A minibinder for a Mesorhizobium acyl-CoA thioesterase

The target was an acyl-CoA thioesterase from Mesorhizobium, or possibly one domain of it: MIDEFGVHSVTLRASTEFKAELKKGDCFSIVGCVQKVGNKSVMLQFSMVDQKSETLFAVYETIEVFVEAEGGSSVTIPQPIRDRLLKFHKEAGVAGTI

The starting binder had 85 residues: GVRAVASYRDGRLSVTVYVDADEADRPETKRRIPQLAKEEAAKLVLRLIRNGRDEFPRPSVSAALRALREGRGLPFVFDVTIKLQ

Folding the sequences together gives this model.
């Protein structure tokens, strides 16, 4: 259970926007990405969709802050974790071009 | 009520949402299902990434919604199962 760098994450903020009502019998997927990687935090975005029609039912966004496992103080994201997060960045390879 | 469990097994990300059958048609329940599913998915992904278990395999859901509308990220995909009980 102890992570590699003695850090945890805690939710700073979360929001949900509902786009459509779920219906019985639908098959669903959640498509997720890392939307932004800050110095001590990460923003994740998750979309729940119908697998077949690709209708978007809801979008969930959360900001998670990295903290020391002991004491709970916020901490700079360790570089290996940052590198892993960046693999999934929504604007991977694009953010630097603007 | 409603409860959700996210898991990563055999290279697959999934969420199962358990719903009491007599509550399944309530508007509040229908809103809770996607909320809990995404909350559990987020928790799992962050745990996997923190622990170096971030091999999330090939998503397809239409090439992960056409790479998040051409943002060209590398999205990850959960299969969601809703079970009535």
């Amino acid at each position: 259970m102890i992570d590699e760098f003695g850090v945890h994450s805690v939710t700073l903020r979360a929001s949900t926007e509902f786009k459509a009502e779920l219906k019985k019998g639908d098959c669903f997927s959640i498509v997720g990405c890392v939307q932004k990687v800050g110095n001590k935090s990460v923003m994740l975005q998750f979309s729940m969709v119908d697998q077949k029609s690709e209708t978007l039912f809801a979008v969930y966004e959360t900001i998670e802050v990295f903290v020391e496992a002991e004491g709970g103080s916020s901490v700079t994201i360790p570089q290996p974790i940052r590198d892993r997060l960046l693999k999934f960045h929504k604007e991977a390879g694009v953010a630097g071009t603007i | 009520g409603v409860r959700a469990v996210a898991s990563y097994r055999d290279g697959r990300l999934s969420v199962t949402v358990y719903v009491d059958a007599d509550e399944a048609d309530r508007p509040e329940t229908k809103r809770r299902i996607p909320q809990l599913a995404k909350e559990e998915a987020a928790k799992l992904v962050l745990r996997l990434i923190r622990n170096g278990r971030d091999e999330f395999p090939r998503p397809s859901v239409s090439a992960a919604l056409r790479a998040l509308r051409e943002g060209r990220g590398l999205p990850f995909v959960f299969d969601v199962t809703i079970k009535l009980q």

The site centred on a sheet in the target. The binder's third strand paired with the target's edge strand at Phe28, Ile30 and Gly32, while its first helix lay across the target's Leu44, Phe46, Met48 and Tyr60. Binder loops reached the target's Val31 and helical Phe88. All structures and effects on binding described here were computed, not measured. Each mutant was made from the best design so far and compared with it, and its changes were dropped unless noted.

1. For binding to the target, glutamine in place of Ala37 with tyrosine in place of Leu65 was predicted to be harmful. Gln37 reached the target's Met48, but Tyr65 gave up leucine's packing against the target's Val31 and Val49. The ring may have been too bulky for that patch, though neither change was tested alone.

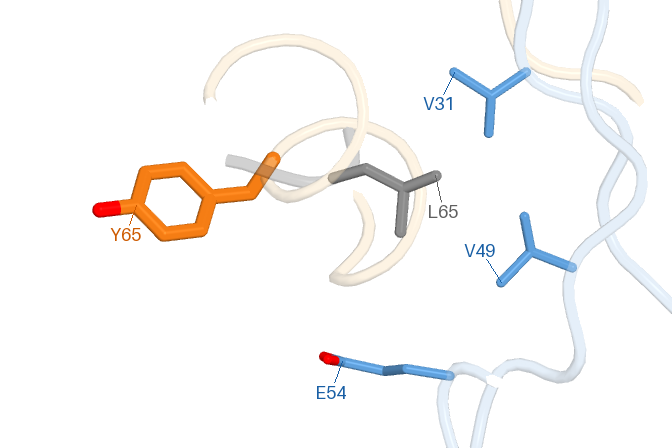
Tyrosine in place of Leu65 near the target's Val31, Val49 and Glu54, with the old side chain gray, the new one orange and target residues blue. Throughout, dashed lines are the polar contacts of just the one model drawn; some don't hold up in repeat predictions, and the text doesn't count them.

2. The mutant with leucine in place of Phe78 was expected to bind about as avidly as the best design so far. Leucine kept both the backbone hydrogen bond and the packing with the target's Ile30, suggesting that this strand position did not need an aromatic ring.

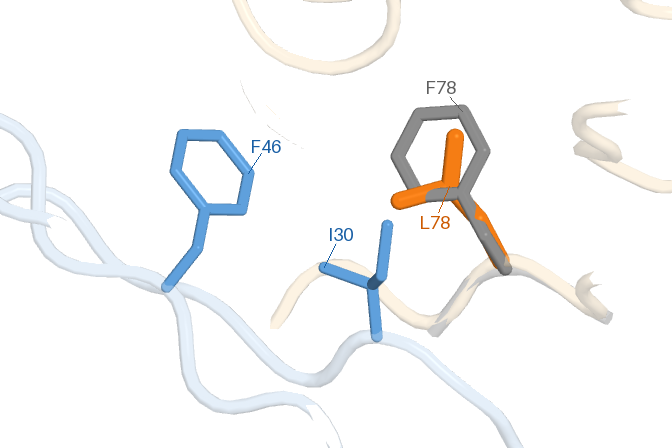
Leucine in place of Phe78, with the target's Ile30 and Phe46.

3. With isoleucine in place of Pro34 and threonine in place of Asp54, the binder was predicted to bind more tightly, and both changes were carried forward. Proline had only grazed the target's Phe18, Leu22 and Met48, whereas isoleucine packed against them and Ala58. Thr54 stayed on the target's Arg84 but lacked aspartate's salt bridge to Lys87. Filling the hydrophobic pocket and relieving the helix of a proline seemed the likelier source of the gain, but the pairing left that unproven.

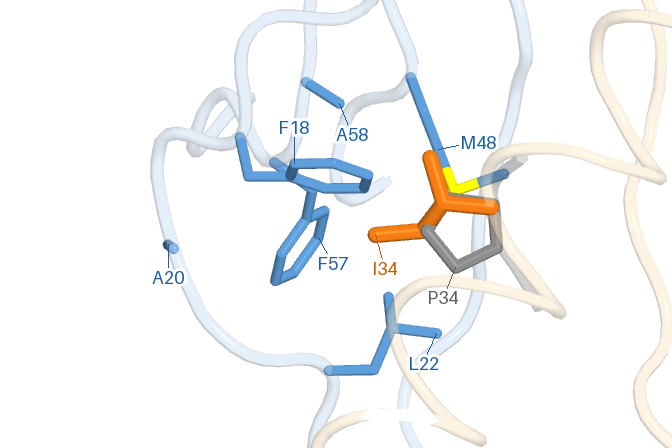
Isoleucine in place of Pro34, with the target's Phe18, Leu22, Met48 and Ala58.

4. Glutamine in place of Gly52 with aspartate in place of Leu68 appeared inconsequential for predicted binding. Gln52 only brushed the target's Phe5 and Arg84, and Asp68 lost leucine's packing on the target's Cys33 and Lys90. Those loop contacts may have contributed little.

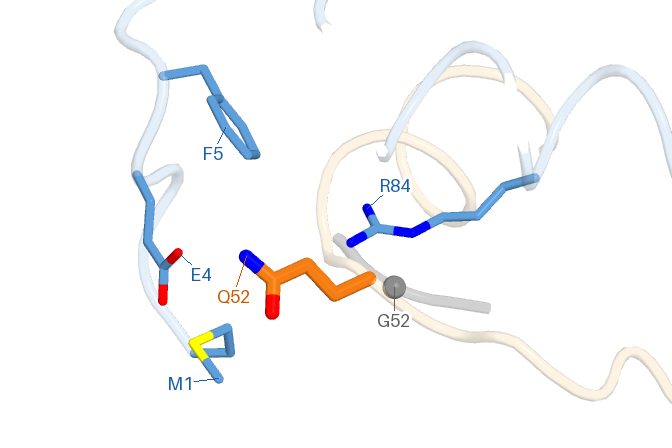
Glutamine in place of Gly52, with the target's Phe5 and Arg84.

5. Lysine in place of Ala41 with valine in place of Leu84 left the binder's modelled hold on the target far looser, and the complex could no longer be placed reliably. Ala41 had sat against the target's Phe46, while the binder's Leu84 had made no lasting contact. A long, charged side chain plausibly could not fit against that ring, although an effect of valine on the binder's fold could not be excluded.

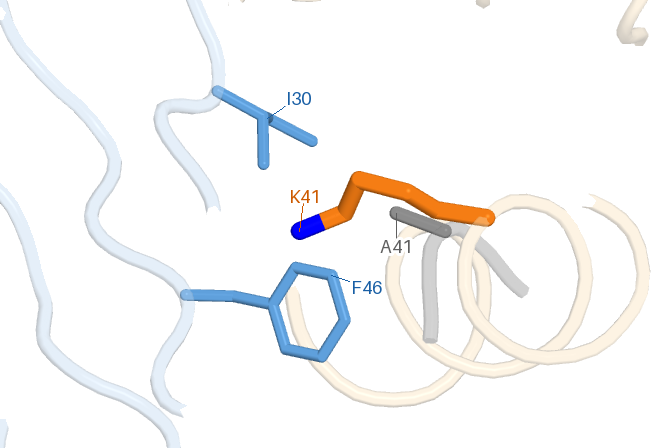
Lysine in place of Ala41, with the target's Ile30 and Phe46.

6. For binding to the target, isoleucine in place of Val80 was computed to be harmful. It kept the backbone hydrogen bond to the target's Phe28 and the packing on Phe28, Ser29 and Ile30, so the contacts did not explain the result.

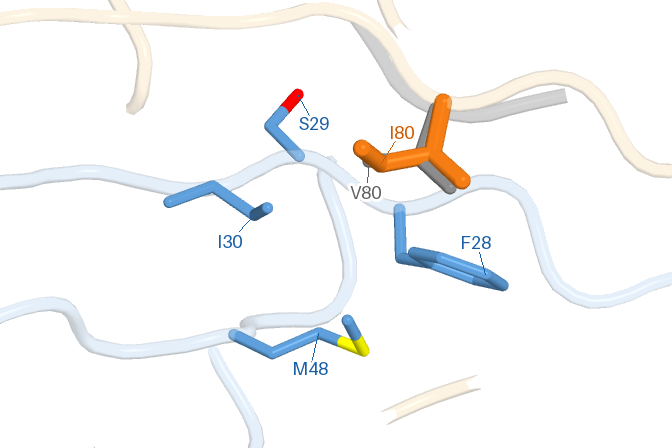
Isoleucine in place of Val80, with the target's Phe28, Ser29 and Ile30.

7. The mutant with alanine in place of Leu65 and isoleucine in place of Leu74 was expected to bind less avidly. Alanine no longer reached the target's Val31 and Glu54. Leu74 had rested on the target's Lys87 and Phe88, but isoleucine merely skimmed Gly32 and Phe88. The binder's Val61, Ser62 and Leu68 lost contacts too, suggesting that the loop had shifted.

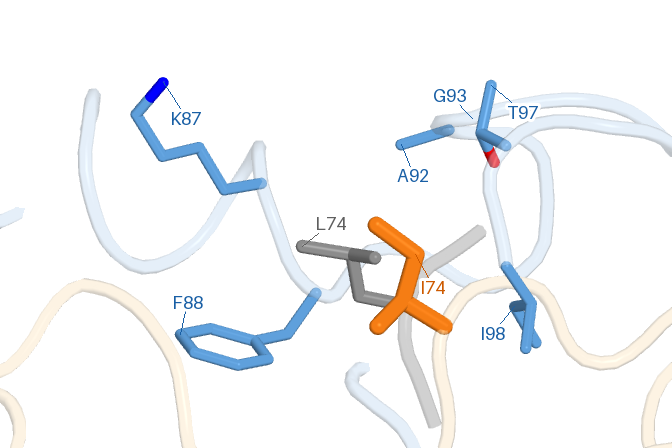
Isoleucine in place of Leu74, with the target's Lys87 and Phe88.

8. With tyrosine in place of Ile34 and isoleucine in place of Leu46, the binder was predicted to bind more loosely. Tyrosine stayed in the pocket, exchanging the target's Ala58 for Phe57 and hydrogen bonding to the backbone of Ala20 and Leu22. Ile46 kept the target's Leu44 but lost Glu64, and the binder's Lys38 came off the target's Ala58. Either the larger ring or the β-branched side chain could have unsettled the helix, outweighing the new bonds.

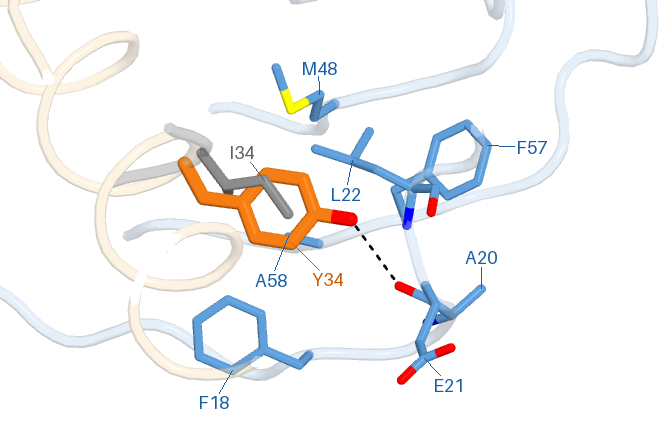
Tyrosine in place of Ile34, with the target's Phe18, Ala20, Leu22, Met48 and Phe57.

9. Valine in place of Phe76 appeared detrimental to predicted binding. The ring had packed against the target's Gly32, Cys33, Val34, Phe46 and Phe88. Valine kept the backbone bond to Gly32 but packed only against Phe88. The binder's Phe78 picked up the target's Phe46, apparently without making up for the vacated space.

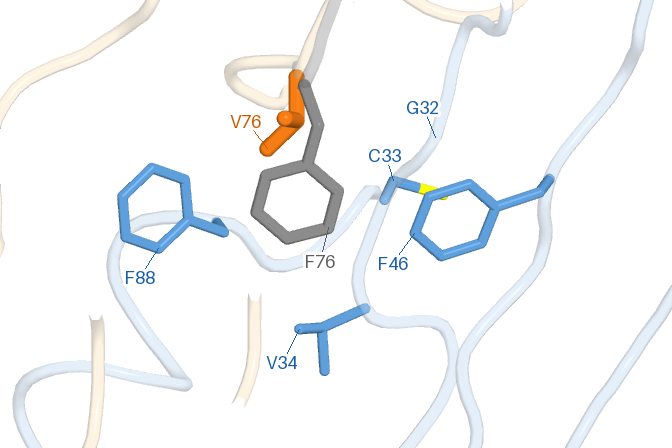
Valine in place of Phe76, with the target's Gly32, Cys33, Val34, Phe46 and Phe88.

10. Phenylalanine in place of Arg50 with isoleucine in place of Val61 left the modelled hold about as it was. Like arginine, Phe50 lay against the target's His8, Phe66 and Ile81 and bonded through its backbone to Arg84, hinting that bulk mattered more there than positive charge. Ile61 kept the target's Val31 and added Ser29.

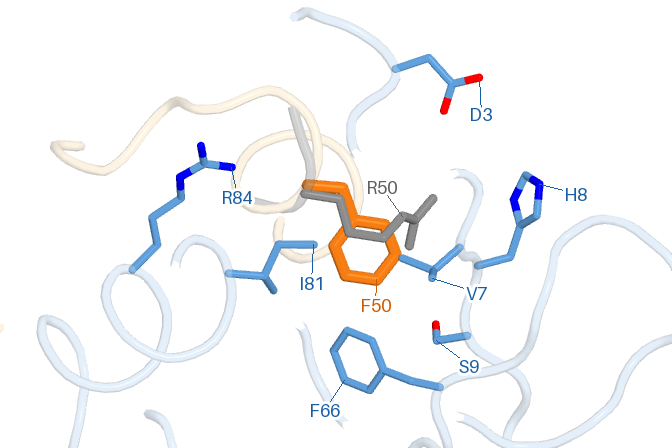
Phenylalanine in place of Arg50, with the target's His8, Phe66, Ile81 and Arg84.

11. For binding to the target, asparagine in place of Val80 was predicted to be harmful. The backbone bond to the target's Phe28 disappeared, as did packing on Ser29 and Ile30. Asparagine is polar and a poor strand former, which probably weakened the pairing. Since isoleucine had also fared worse, the position seemed sensitive to size as well.

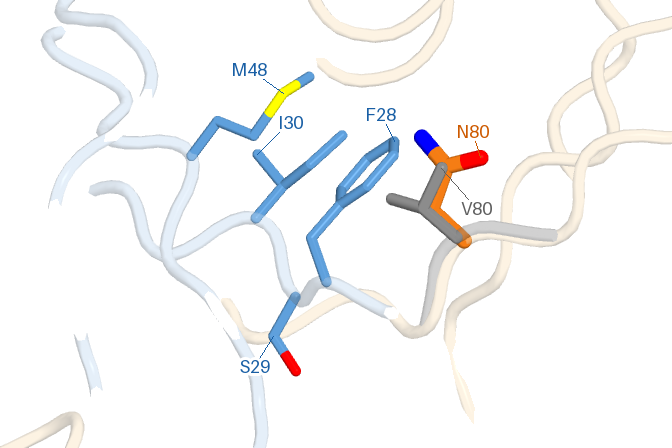
Asparagine in place of Val80, with the target's Phe28, Ser29 and Ile30.

12. The mutant with isoleucine in place of Lys30 and glutamate in place of Arg50 was expected to bind less avidly. The new isoleucine touched the target's Leu22 but forfeited lysine's salt bridge to Glu21 and hydrogen bond to the Leu22 backbone. Glu50 gained a hydrogen bond to the target's Ser9 but lost Val7, His8 and Ile81, and put a negative charge near Asp3. Either change could have been responsible.

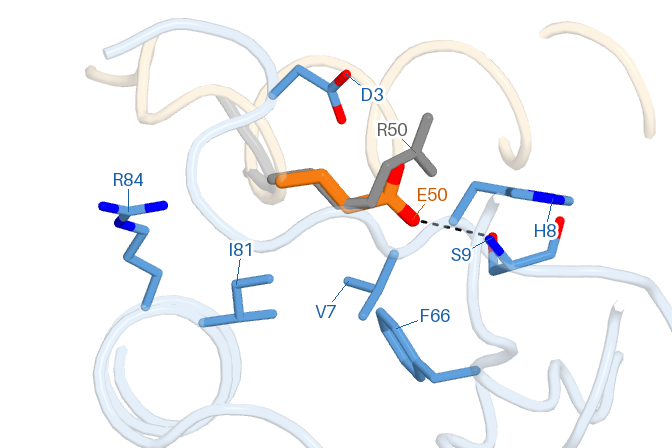
Glutamate in place of Arg50, with the target's Asp3, Val7, His8, Ser9 and Ile81.

13. With proline in place of Leu46 and isoleucine in place of Val61, the binder was predicted to bind far more loosely. Pro46 still touched the target's Leu44 and Glu64, but Ile61 left Val31, and the binder's Lys30 lost its salt bridge. Ile61 had been tolerated in mutant 10, so suspicion fell on proline, which lacks the amide hydrogen that a helix needs.

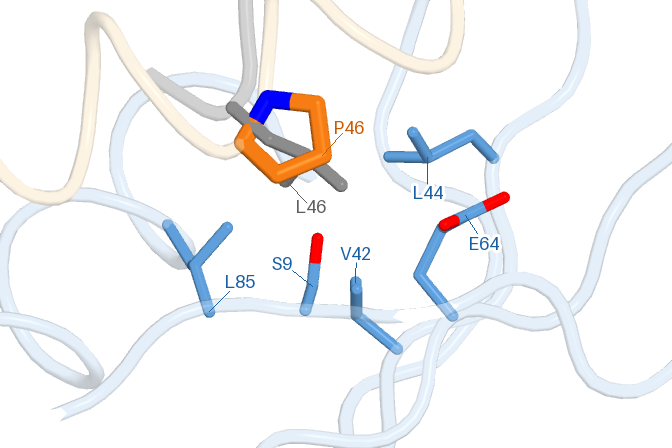
Proline in place of Leu46, with the target's Leu44 and Glu64.

14. Valine in place of Ile34 appeared detrimental to computed binding. It still met the target's Phe18, Leu22 and Met48 but fell short of Ala58, and the binder's Lys30 lost its bond to the target's Leu22 backbone. Isoleucine's extra carbon probably filled the pocket more completely.

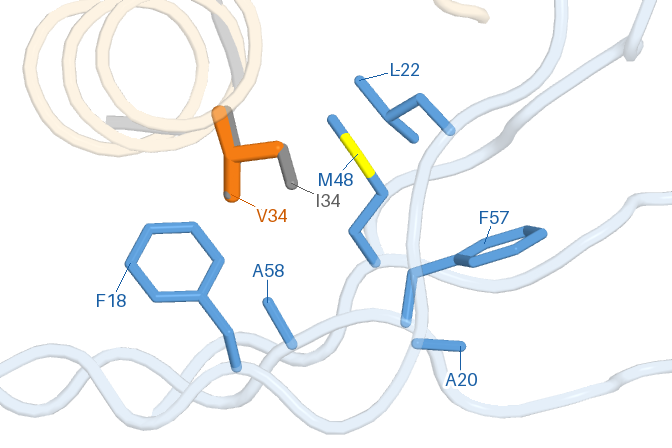
Valine in place of Ile34, with the target's Phe18, Leu22, Met48 and Ala58.

15. Glycine in place of Ala37 with glutamate in place of Pro75 left the predicted hold looser. Both positions had only glancing contacts before and after, but the binder's Val61 and Leu65 came away from the target's Val31. The cost may have been flexibility, since glycine destabilizes helices and proline stiffens loops.

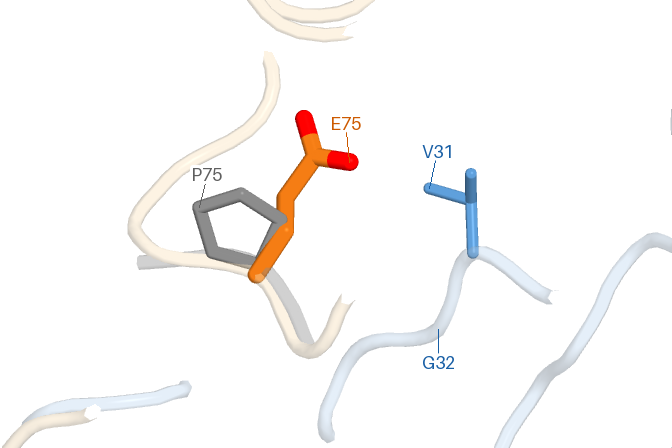
Glutamate in place of Pro75, with the target's Val31 and Gly32.

16. For binding to the target, isoleucine in place of Leu46 with aspartate in place of Pro75 was modelled as harmful. Ile46 again lost the target's Glu64, this time gaining Phe66. Asp75 engaged the target far more than proline had, bonding to the backbone of Gly32 and Val34 and packing on Cys33 and Phe88. Meanwhile the binder's Val61 and Leu68 lost contacts, so the loop may have rearranged at a net cost.

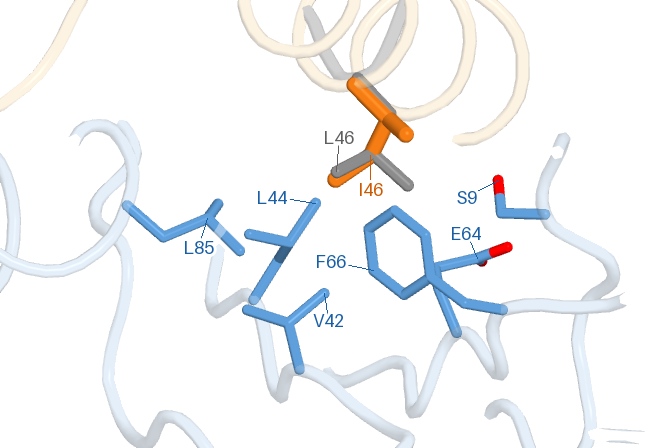
Isoleucine in place of Leu46, with the target's Leu44, Glu64 and Phe66.

17. The mutant with tyrosine in place of Val61 was expected to bind less avidly. Valine had rested on the target's Val31, while tyrosine found no stable partner. The binder's Leu65, Leu68 and Leu74 also lost contacts, as though the large ring had displaced the loop.

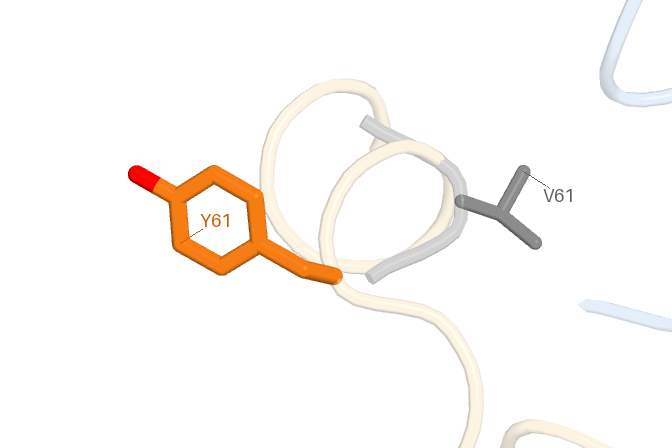
Tyrosine in place of Val61, with the old binder laid onto the new pose and no target residue near enough to draw.

18. With leucine in place of Lys38, the binder was predicted to bind more tightly, and the change was carried forward. Lysine had stretched across the target's Phe46, Met48, Ala58 and Tyr60, bonding to the Ala58 backbone. Leucine gave up that bond and packed on Ile30, Phe46, Ser47 and Tyr60. The binder's Gln35, Ala41 and Val45 gained packing on the target's Thr16, Ile30 and Phe46, respectively. Removing a charge from this largely nonpolar surface probably let the helix settle better.

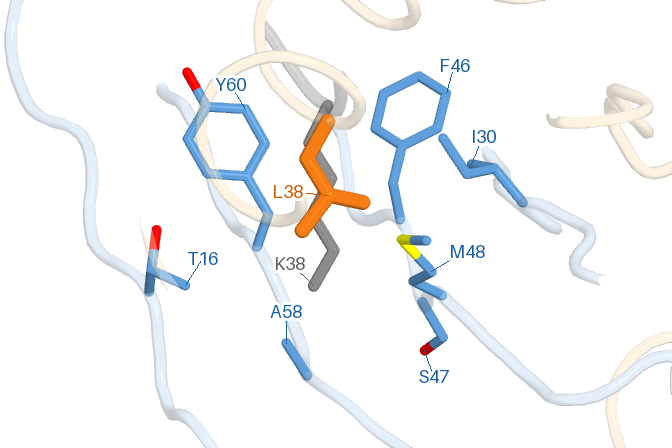
Leucine in place of Lys38, with the target's Ile30, Phe46, Ser47 and Tyr60.

19. Leucine in place of Ala64 with glutamate in place of Gly71 appeared detrimental to predicted binding. Leu64 lost alanine's faint touch on the target's Val31, and Glu71 only grazed the target's Lys90, without a salt bridge. The binder's Val61 and Leu65 left the target's Val31, and its Ser62 lost a hydrogen bond to the target's Glu54. Larger side chains may have distorted the loop.

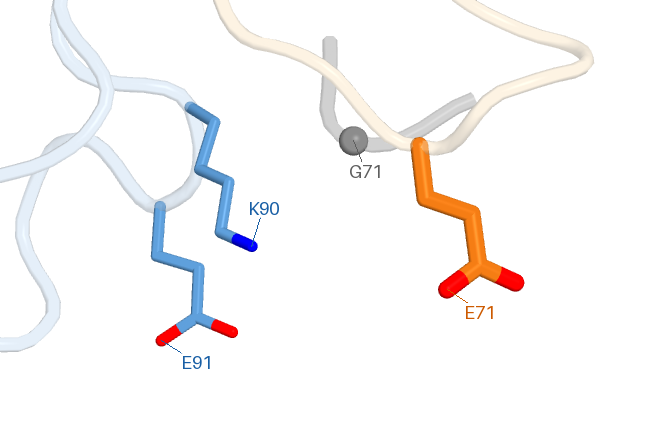
Glutamate in place of Gly71, with the target's Lys90 and Glu91.

The best design overall was mutant 18, which carried Ile34, Leu38 and Thr54 and was confidently modelled, with far better predicted binding than the start: GVRAVASYRDGRLSVTVYVDADEADRPETKRRIIQLALEEAAKLVLRLIRNGRTEFPRPSVSAALRALREGRGLPFVFDVTIKLQ

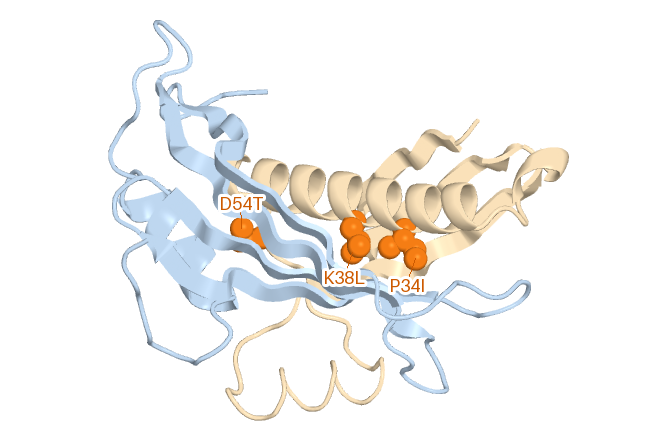
The final complex, with the target pale blue, the binder pale orange and side chains that differ from the start as orange spheres.

The predictions favored a binder that covered the target's hydrophobic sheet with closely fitted side chains. On the binder's helix, that meant isoleucine at 34 for the target's Phe18, Leu22 and Met48, and leucine at 38 for its Ile30, Phe46 and Tyr60. Less certainly, it meant alanine at 41, leucine at 46, lysine at 30 and a large, nonacidic residue at 50. The binder's strand did best paired along the target's edge, with phenylalanine at 76, phenylalanine or leucine at 78 and valine at 80. In the loop, valine at 61 and leucine at 65 suited the target's Val31. The models argued against proline within the helix, charge against the target's Phe46, a polar residue at binder position 80 and tyrosine at 61 or 65. New hydrogen bonds were not enough where they came at the expense of packing elsewhere.